The target was an anti-sigma factor antagonist from Chlorobiaceae.

Target sequence: MIFHLDTSTGQSVGIVTLKNRIDASNSSELQKVFTQWLQQASVFIFDCKELDFIDSSGLGAIVSCLRKALEQHGDLKLAALGPKVSMIFELTKAKQLFSIFSDATEALQSFSTVGTK

Starting nanobody, numbered sequentially like the target: EVQLVESGGGLVQPGRSLTLSCAASGFISDDDVMGWYRQAPGKQRELVALISDGKTFYADSVKGRFTISRDNAKNSIYLQMNSLRPEDTALYYCAKLVLERVGGYPELYKYWGQGTQVTVSS

In silico complex, binder last:
Amino acid sequence: MIFHLDTSTGQSVGIVTLKNRIDASNSSELQKVFTQWLQQASVFIFDCKELDFIDSSGLGAIVSCLRKALEQHGDLKLAALGPKVSMIFELTKAKQLFSIFSDATEALQSFSTVGTK
Amino acid sequence: EVQLVESGGGLVQPGRSLTLSCAASGFISDDDVMGWYRQAPGKQRELVALISDGKTFYADSVKGRFTISRDNAKNSIYLQMNSLRPEDTALYYCAKLVLERVGGYPELYKYWGQGTQVTVSS
């Protein structure tokens, strides 16, 4: 997973690229590092373009990240869900928790102060 | 608040079948998210199958061999395991996933049974 700050919209947006799998083997690490990233931004995009699989432990970690961002009056948005990951979000009813975009650029524009999407 | 009790595990030969059952102490309905997980020695607990609103998901390693089902009248879910292989040996857990908002904040709760052992060996 890779993190960077984007300031192009007029506010700091944490962009997290998730790769391969998020499951029981790494879900605790995601939550741990996200707490550190919250010191740098309160609004986030999880770019799932390269995320091939997620299970309930991974989903729980992402929901926990959303909760923590909301507690700081921020948000966490999802981008580029692949078919398998999208099915897990659908079946677990987690899609309703997130704003979901086709790609990270669309998600980033949703935080713009200029009034884009 | 929900207690989950698995049964039906045992020792079976490769290629045979086994049916696991999970009885819930509380009410379950079609829209509850229920599933089966397994943990082999020295490995992390992994998802096997999920069921919600008549839709199912299977891990690639069991797709086509295992079938999850729900019987609301018996307050139970089942896992039919066909064509069992030695790599299916694991402690199998029934699970209920509850996604809810508490005070406006989302939380995913996971409730587990105690597990039932499945051993596939000649």

All structures and changes in binding reported here were computed by a model that assessed predicted interfaces, and none was measured.

## Design 1: K55W

The CDR2 substitution K55W was predicted to be strongly deleterious, and the starting nanobody remained the baseline. Binder Lys55 had formed a salt bridge with target Glu90, which a bulky, neutral tryptophan cannot reproduce. The variant could not be placed reliably on the target, so the loss of this charge pair was only a plausible explanation.

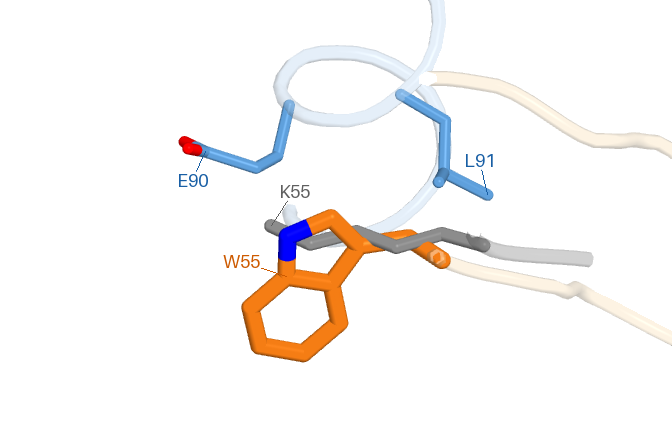
K55W is shown with target Glu90 and Leu91, with the old side chain in gray, the new one in orange and target residues in blue. Here and below, any dashes link polar atoms that lie close in one sampled model; some don't hold up in repeat predictions, and the text doesn't count them.

## Design 2: L108P

With L108P in CDR3, predicted affinity was much lower, and the substitution was discarded. Binder Leu108 had rested against Leu59 and Gly60 on a target helix, whereas proline met Val63 instead. New contacts elsewhere, with target Thr92 and Ser56, did not compensate. Proline's shorter reach and constrained backbone probably fitted this helical surface poorly.

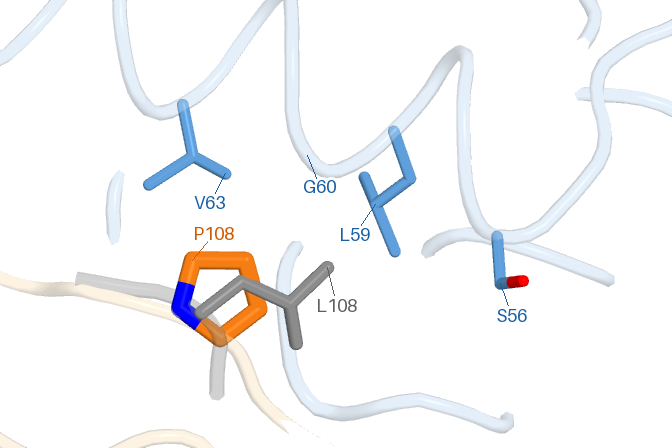
L108P is shown with target Ser56, Leu59, Gly60 and Val63.

## Design 3: V33I+L99A+Y105N

V33I+L99A+Y105N was inferior to the baseline by the score and was not kept. In CDR1, Ile33 added target Leu91 to its contacts with Thr92 and Lys93. In CDR3, Ala99 made a backbone hydrogen bond to target Gln96 but gave up leucine's packing against Val63, Ala94 and Leu97. Binder Asn105 lost the tyrosine's contacts with target Arg67, Leu70 and Glu71. The reduced CDR3 packing probably outweighed the gains, although no substitution was isolated.

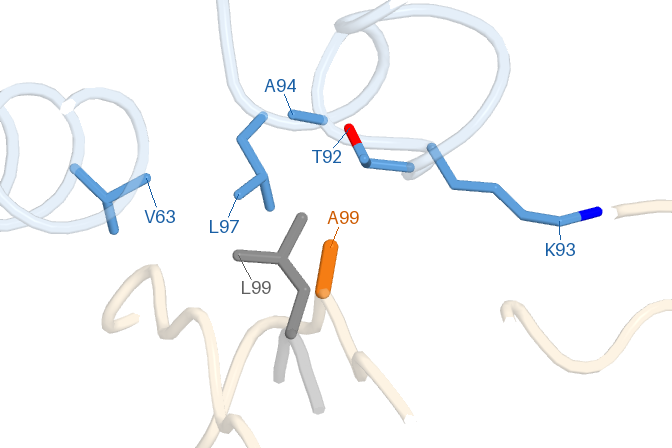
L99A is shown with target Val63, Thr92, Lys93, Ala94 and Leu97.

## Design 4: V33L+I51Q+L99K

Predicted affinity was far lower for V33L+I51Q+L99K, leaving the baseline unchanged. No dependable model of the complex emerged. In the baseline, binder Val33 lay against target Thr92 and Lys93, while binder Ile51 made no consistent target contact. Placing a charged lysine in the nonpolar site of binder Leu99 may have been costly, but either of the other substitutions could have contributed.

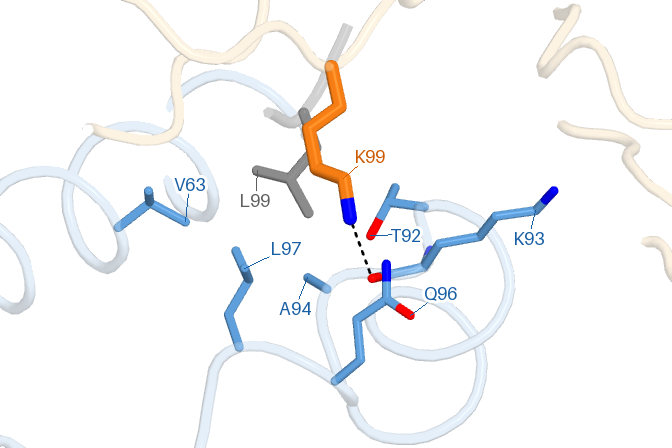
L99K is shown with nearby target residues, including Val63, Ala94, Gln96 and Leu97.

## Design 5: K110E

K110E in CDR3 was predicted to be beneficial and entered the baseline. Binder Lys110 had simply rested against target Ser56, whereas Glu110 formed a hydrogen bond with it. A carboxylate is a good acceptor for a serine hydroxyl, which may explain the gain.

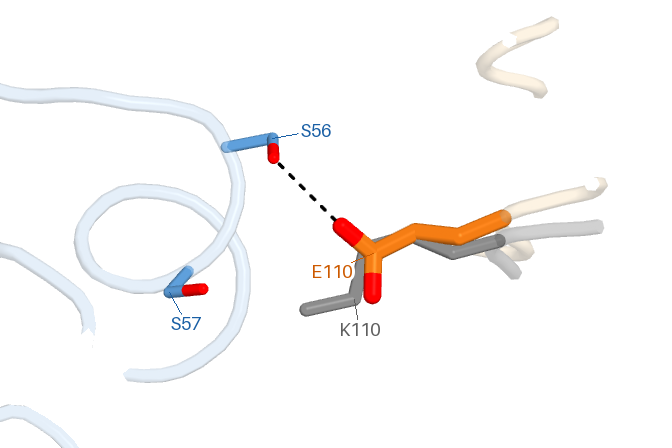
K110E is shown with target Ser56 and Ser57.

## Design 6: D31W+Y105W+L108V

Against the new baseline, D31W+Y105W+L108V was markedly inferior by the score and was dropped. Binder Trp31, like the aspartate, only grazed target Lys93, and Trp105 retained the tyrosine's three partners. Binder Val108 kept target Gly60 but exchanged Leu59 for Val63. Elsewhere, target Lys93 lost both its salt bridge with binder Asp53 and its packing with binder Val33. That disruption may have mattered, but could not be assigned to one substitution.

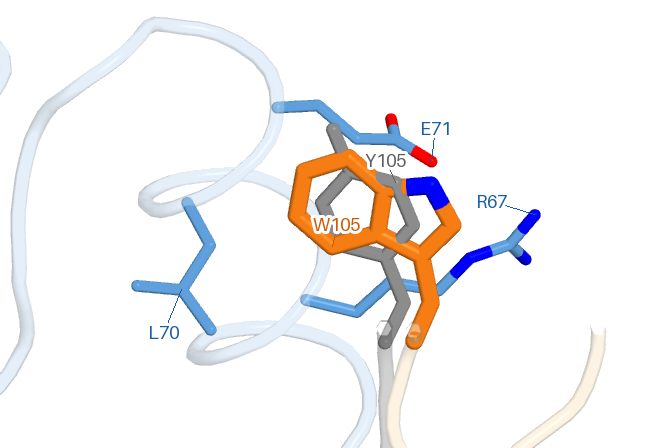
Y105W is shown with target Arg67, Leu70 and Glu71.

## Design 7: L50F

L50F in CDR2 lowered predicted affinity, so the baseline kept its leucine. Binder Leu50 had made only marginal contact with target Leu91 and Thr92. The phenylalanine packed against Thr92, and binder Tyr37 gained a hydrogen bond to the backbone of target Ser56. These added contacts did not explain the decline.

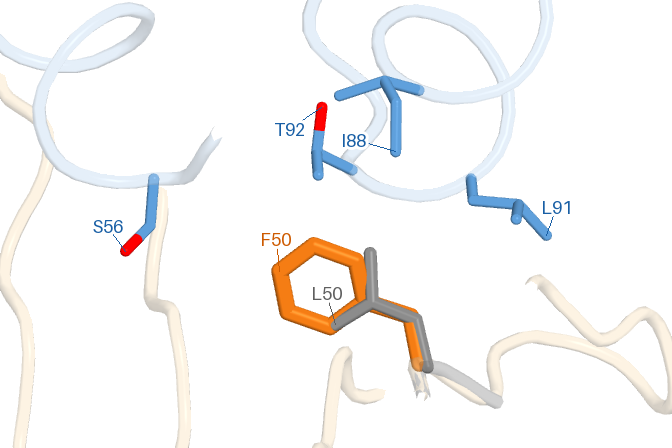
L50F is shown with target Ser56, Ile88, Leu91 and Thr92.

## Design 8: V98T

The CDR3 substitution V98T was predicted to be deleterious and was not carried forward. Neither residue made a lasting contact with the target, so the interface offered no direct explanation. Threonine resembles valine in shape but is more polar, and it may have supported the loop less well.

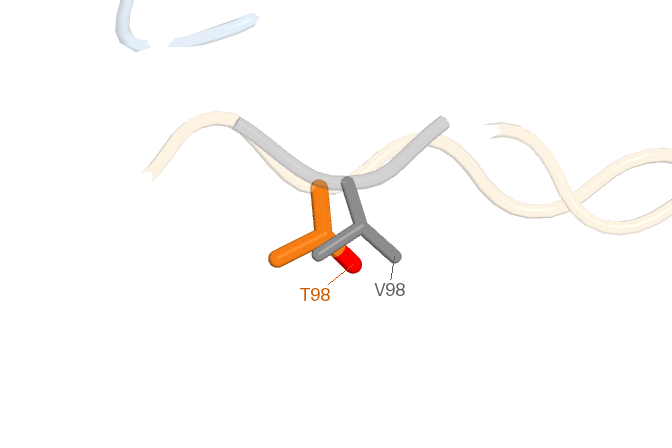
V98T is shown with no target residue close enough to be drawn.

## Design 9: S52F

S52F in CDR2 gave a much lower predicted affinity and was rejected. Binder Ser52 had hydrogen-bonded to target Lys93 and to the backbone of Leu91. Phenylalanine lay against both residues but had no hydroxyl to maintain those bonds. Binder Asp53 also lost its salt bridge to target Lys93, and binder Phe57 lost contact with target Lys84, suggesting that the large ring disturbed its neighbours.

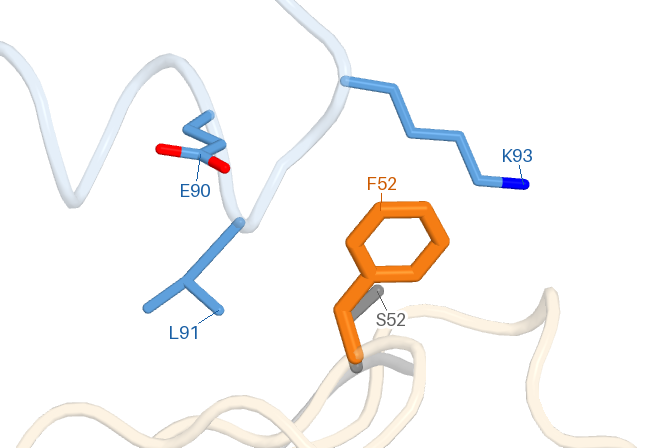
S52F is shown with target Glu90, Leu91 and Lys93.

## Design 10: L99R

By the score, L99R was far inferior, and the baseline stood. Binder Arg99 left the patch formed by target Val63, Ala94 and Leu97 and merely brushed Gln96. This single substitution suggested that the patch favors a hydrophobic partner over a charged one, consistent with the earlier combinations containing alanine or lysine here.

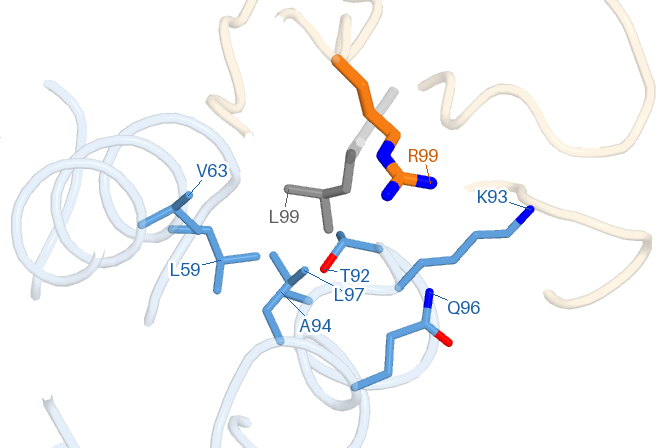
L99R is shown with surrounding target residues, including Val63, Ala94, Gln96 and Leu97.

## Design 11: L99F

L99F was predicted to be roughly neutral, and leucine stayed in the baseline. Binder Phe99 preserved the packing against target Val63, Ala94 and Leu97, extended it to Leu59 and Thr92, and made a backbone hydrogen bond to Gln96. Other contacts appeared elsewhere, although binder Leu108 lost target Gly60. The site apparently accepted a larger hydrophobic side chain without net benefit.

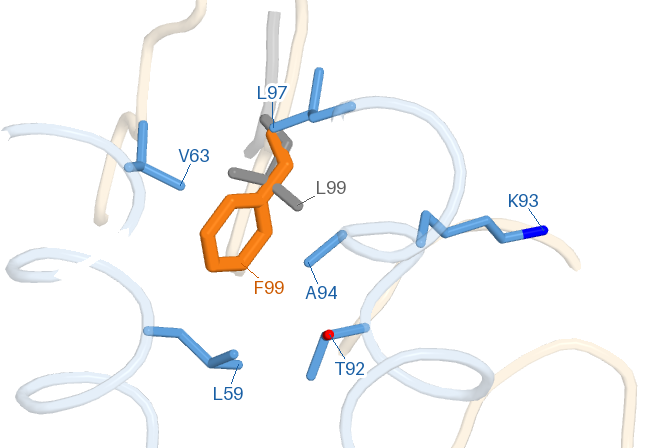
L99F is shown with target Leu59, Val63, Thr92, Lys93, Ala94 and Leu97.

## Design 12: Y105D+P106F+E107Y

The CDR3 combination Y105D+P106F+E107Y had lower predicted affinity and was set aside. Binder Asp105 kept target Arg67 but lost Leu70 and brought a negative charge close to Glu71. Binder Pro106 had nestled among target Val63, Leu66, Arg67, Leu70 and Leu97, whereas phenylalanine packed only against Leu97 and made a backbone hydrogen bond to Arg67. Binder Tyr107 replaced a salt bridge to that arginine with packing. Charge repulsion and lost nonpolar contact were likely costs, though their shares were unresolved.

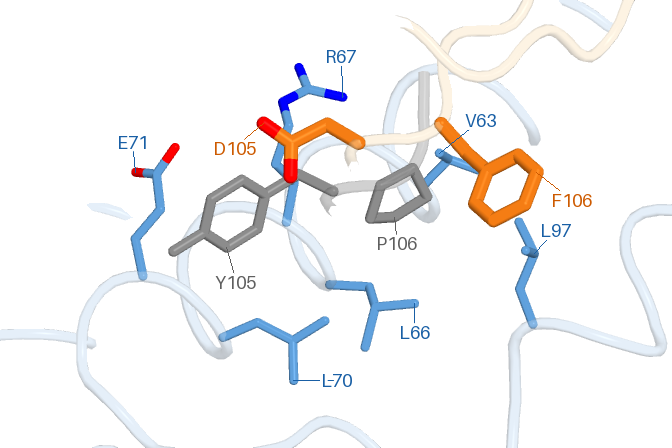
P106F+Y105D is shown with target Val63, Leu66, Arg67, Leu70, Glu71 and Leu97.

## Design 13: L50F+F57Y+Y105H

A strongly deleterious effect was predicted for L50F+F57Y+Y105H, and the baseline was retained. Binder Phe50 met target Ile88, and His105 kept the tyrosine's partners. Binder Tyr57 still contacted target Met87, Ile88 and Leu91 but lost Phe53 and Lys84. Its added hydroxyl may have suited this largely nonpolar surface poorly, but its effect could not be separated from the others.

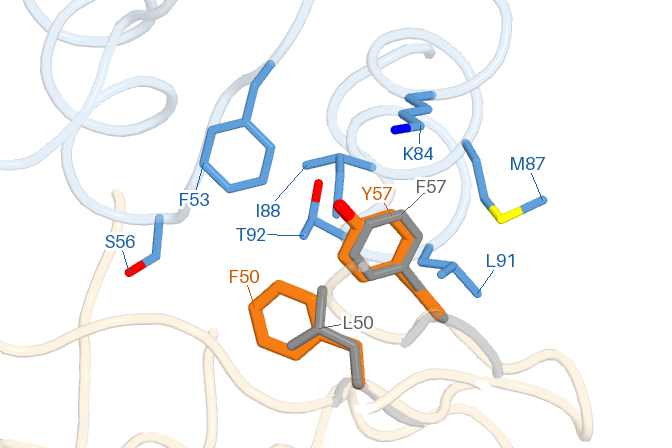
F57Y+L50F is shown with target residues including Phe53, Lys84, Met87, Ile88 and Leu91.

## Design 14: S52G+L97V+E107Y

S52G+L97V+E107Y was superior by the score, and all three substitutions joined K110E in the baseline. Binder Gly52 gave up the serine's hydrogen bonds and only skimmed target Leu91. Binder Val97 stayed against target Ser56, and binder Tyr107 packed against target Arg67 in place of the salt bridge.

Elsewhere, binder Asp31 gained a salt bridge with target Lys93, and binder Tyr37 hydrogen-bonded to the backbone of target Ser56. Binder Val33 exchanged target Lys93 for Leu91, which binder Phe57 no longer contacted. The smaller side chains may have let the interface settle differently, but the gain could be credited only to the combination.

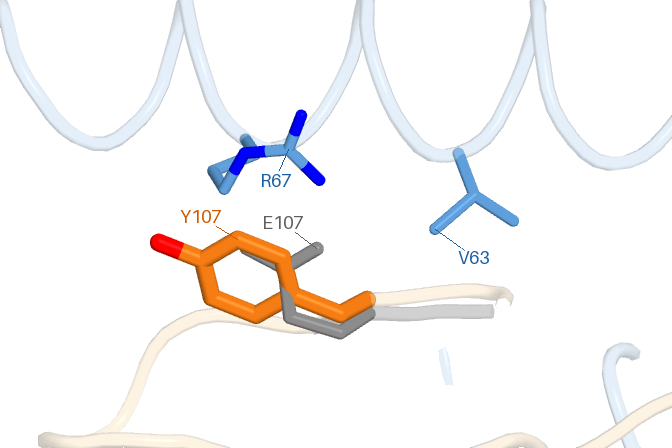
E107Y is shown with target Val63 and Arg67.

## Design 15: Y58S+V97L+Y107E

Predicted affinity was lower with Y58S+V97L+Y107E, which reversed two of the preceding substitutions and was not adopted. Binder position 58 had no stable target contact before or after, and binder Leu97 still met target Ser56. Binder Glu107 restored the salt bridge to target Arg67. However, binder Pro106 lost its backbone hydrogen bond to that arginine and its contact with target Leu70, while binder Leu108 lost target Val63. A looser CDR3 fit may have outweighed the charge pair, although an indirect effect of Y58S remained possible.

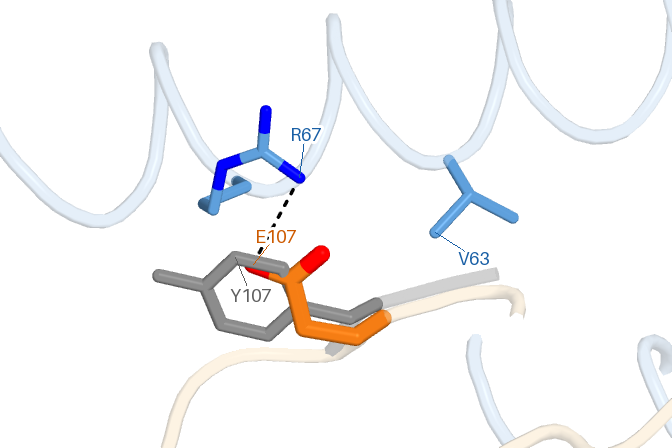
Y107E is shown with target Val63 and Arg67.

## Design 16: G52N+F57Y+Y107G

G52N+F57Y+Y107G was greatly inferior by the score and left the baseline in place. Binder Asn52 hydrogen-bonded to the backbone of target Leu91, and binder Tyr57 added contacts with target Met87 and Leu91. Binder Gly107, having no side chain, lost the packing against target Arg67. Binder Val33 and Lys55 both lost target Leu91, and Lys55 no longer packed against target Glu90. These losses presumably dominated, though no single cause was established.

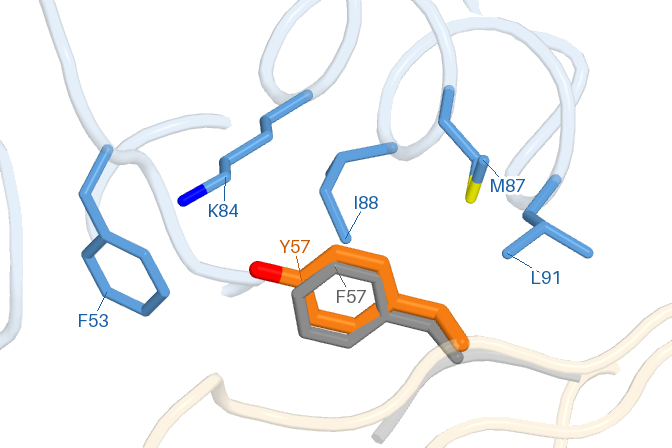
F57Y is shown with target Phe53, Lys84, Met87, Ile88 and Leu91.

## Design 17: L50F

L50F, applied this time to the baseline from design 14, gave higher predicted affinity and was retained. Binder Leu50 had packed only against target Leu91, whereas Phe50 spanned Ser56, Ile88 and Leu91, although binder Lys55 lost its contact with Leu91. The same substitution had been predicted to be deleterious in design 7, where the ring met target Thr92. The two backgrounds differed only by S52G+L97V+E107Y, and the smaller residues at binder positions 52 and 97 may have given the ring room to sit differently.

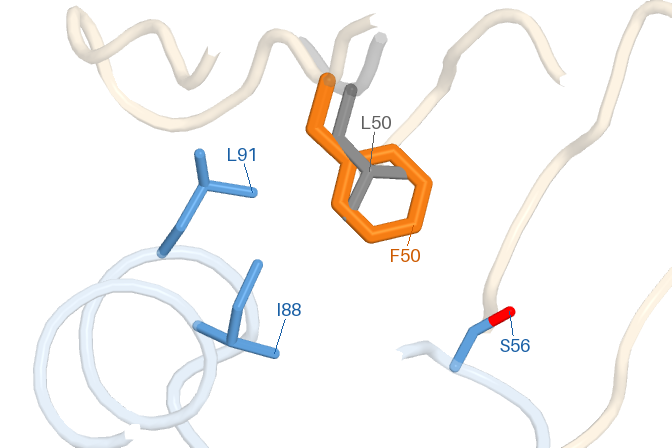
L50F is shown with target Ser56, Ile88 and Leu91.

## Overall result and target preferences

Design 17 was the best overall and carried L50F+S52G+L97V+E107Y+K110E. Its predicted affinity was much higher than that of the starting nanobody, and its interface was modelled with confidence.

Final sequence: EVQLVESGGGLVQPGRSLTLSCAASGFISDDDVMGWYRQAPGKQRELVAFIGDGKTFYADSVKGRFTISRDNAKNSIYLQMNSLRPEDTALYYCAKVVLERVGGYPYLYEYWGQGTQVTVSS

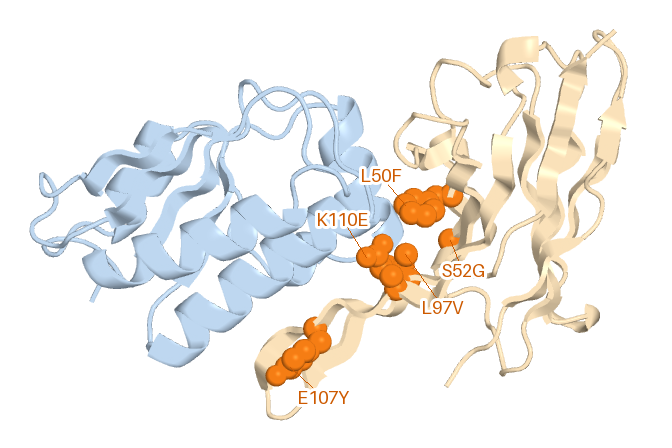
The final complex is shown with the target in pale blue, the binder in pale orange and the side chains that differ from the start as orange spheres.

The predictions favored a CDR3 that covered the target's nonpolar helical surface. Binder position 99 suited leucine or phenylalanine against target Val63, Ala94 and Leu97. Binder Pro106 and Leu108 extended this coverage from target Leu59 to Leu70, with binder Tyr105 and Tyr107 lying against target Arg67. In CDR2, Phe50 and Phe57 together covered target Phe53, Met87, Ile88 and Leu91, although Phe50 was favored only alongside binder Gly52, Val97 and Tyr107.

Around this packing, the favored design matched the target's polar groups. Binder Glu110 hydrogen-bonded to target Ser56 and Ser57, and framework Tyr37 also bonded to Ser56. Binder Asp31, Lys55 and Asp60 formed salt bridges with target Lys93, Glu90 and Lys84, respectively.

Single substitutions in the binder argued against arginine at 99, proline at 108, phenylalanine at 52, tryptophan at 55 and threonine at 98. Evidence against tyrosine at 57, or against replacing Tyr105 or Pro106, came only from combinations and was less certain. Overall, the predictions favored well-fitted hydrophobic side chains bordered by complementary polar groups, with added bulk only where the neighbouring residues appeared to leave room for it.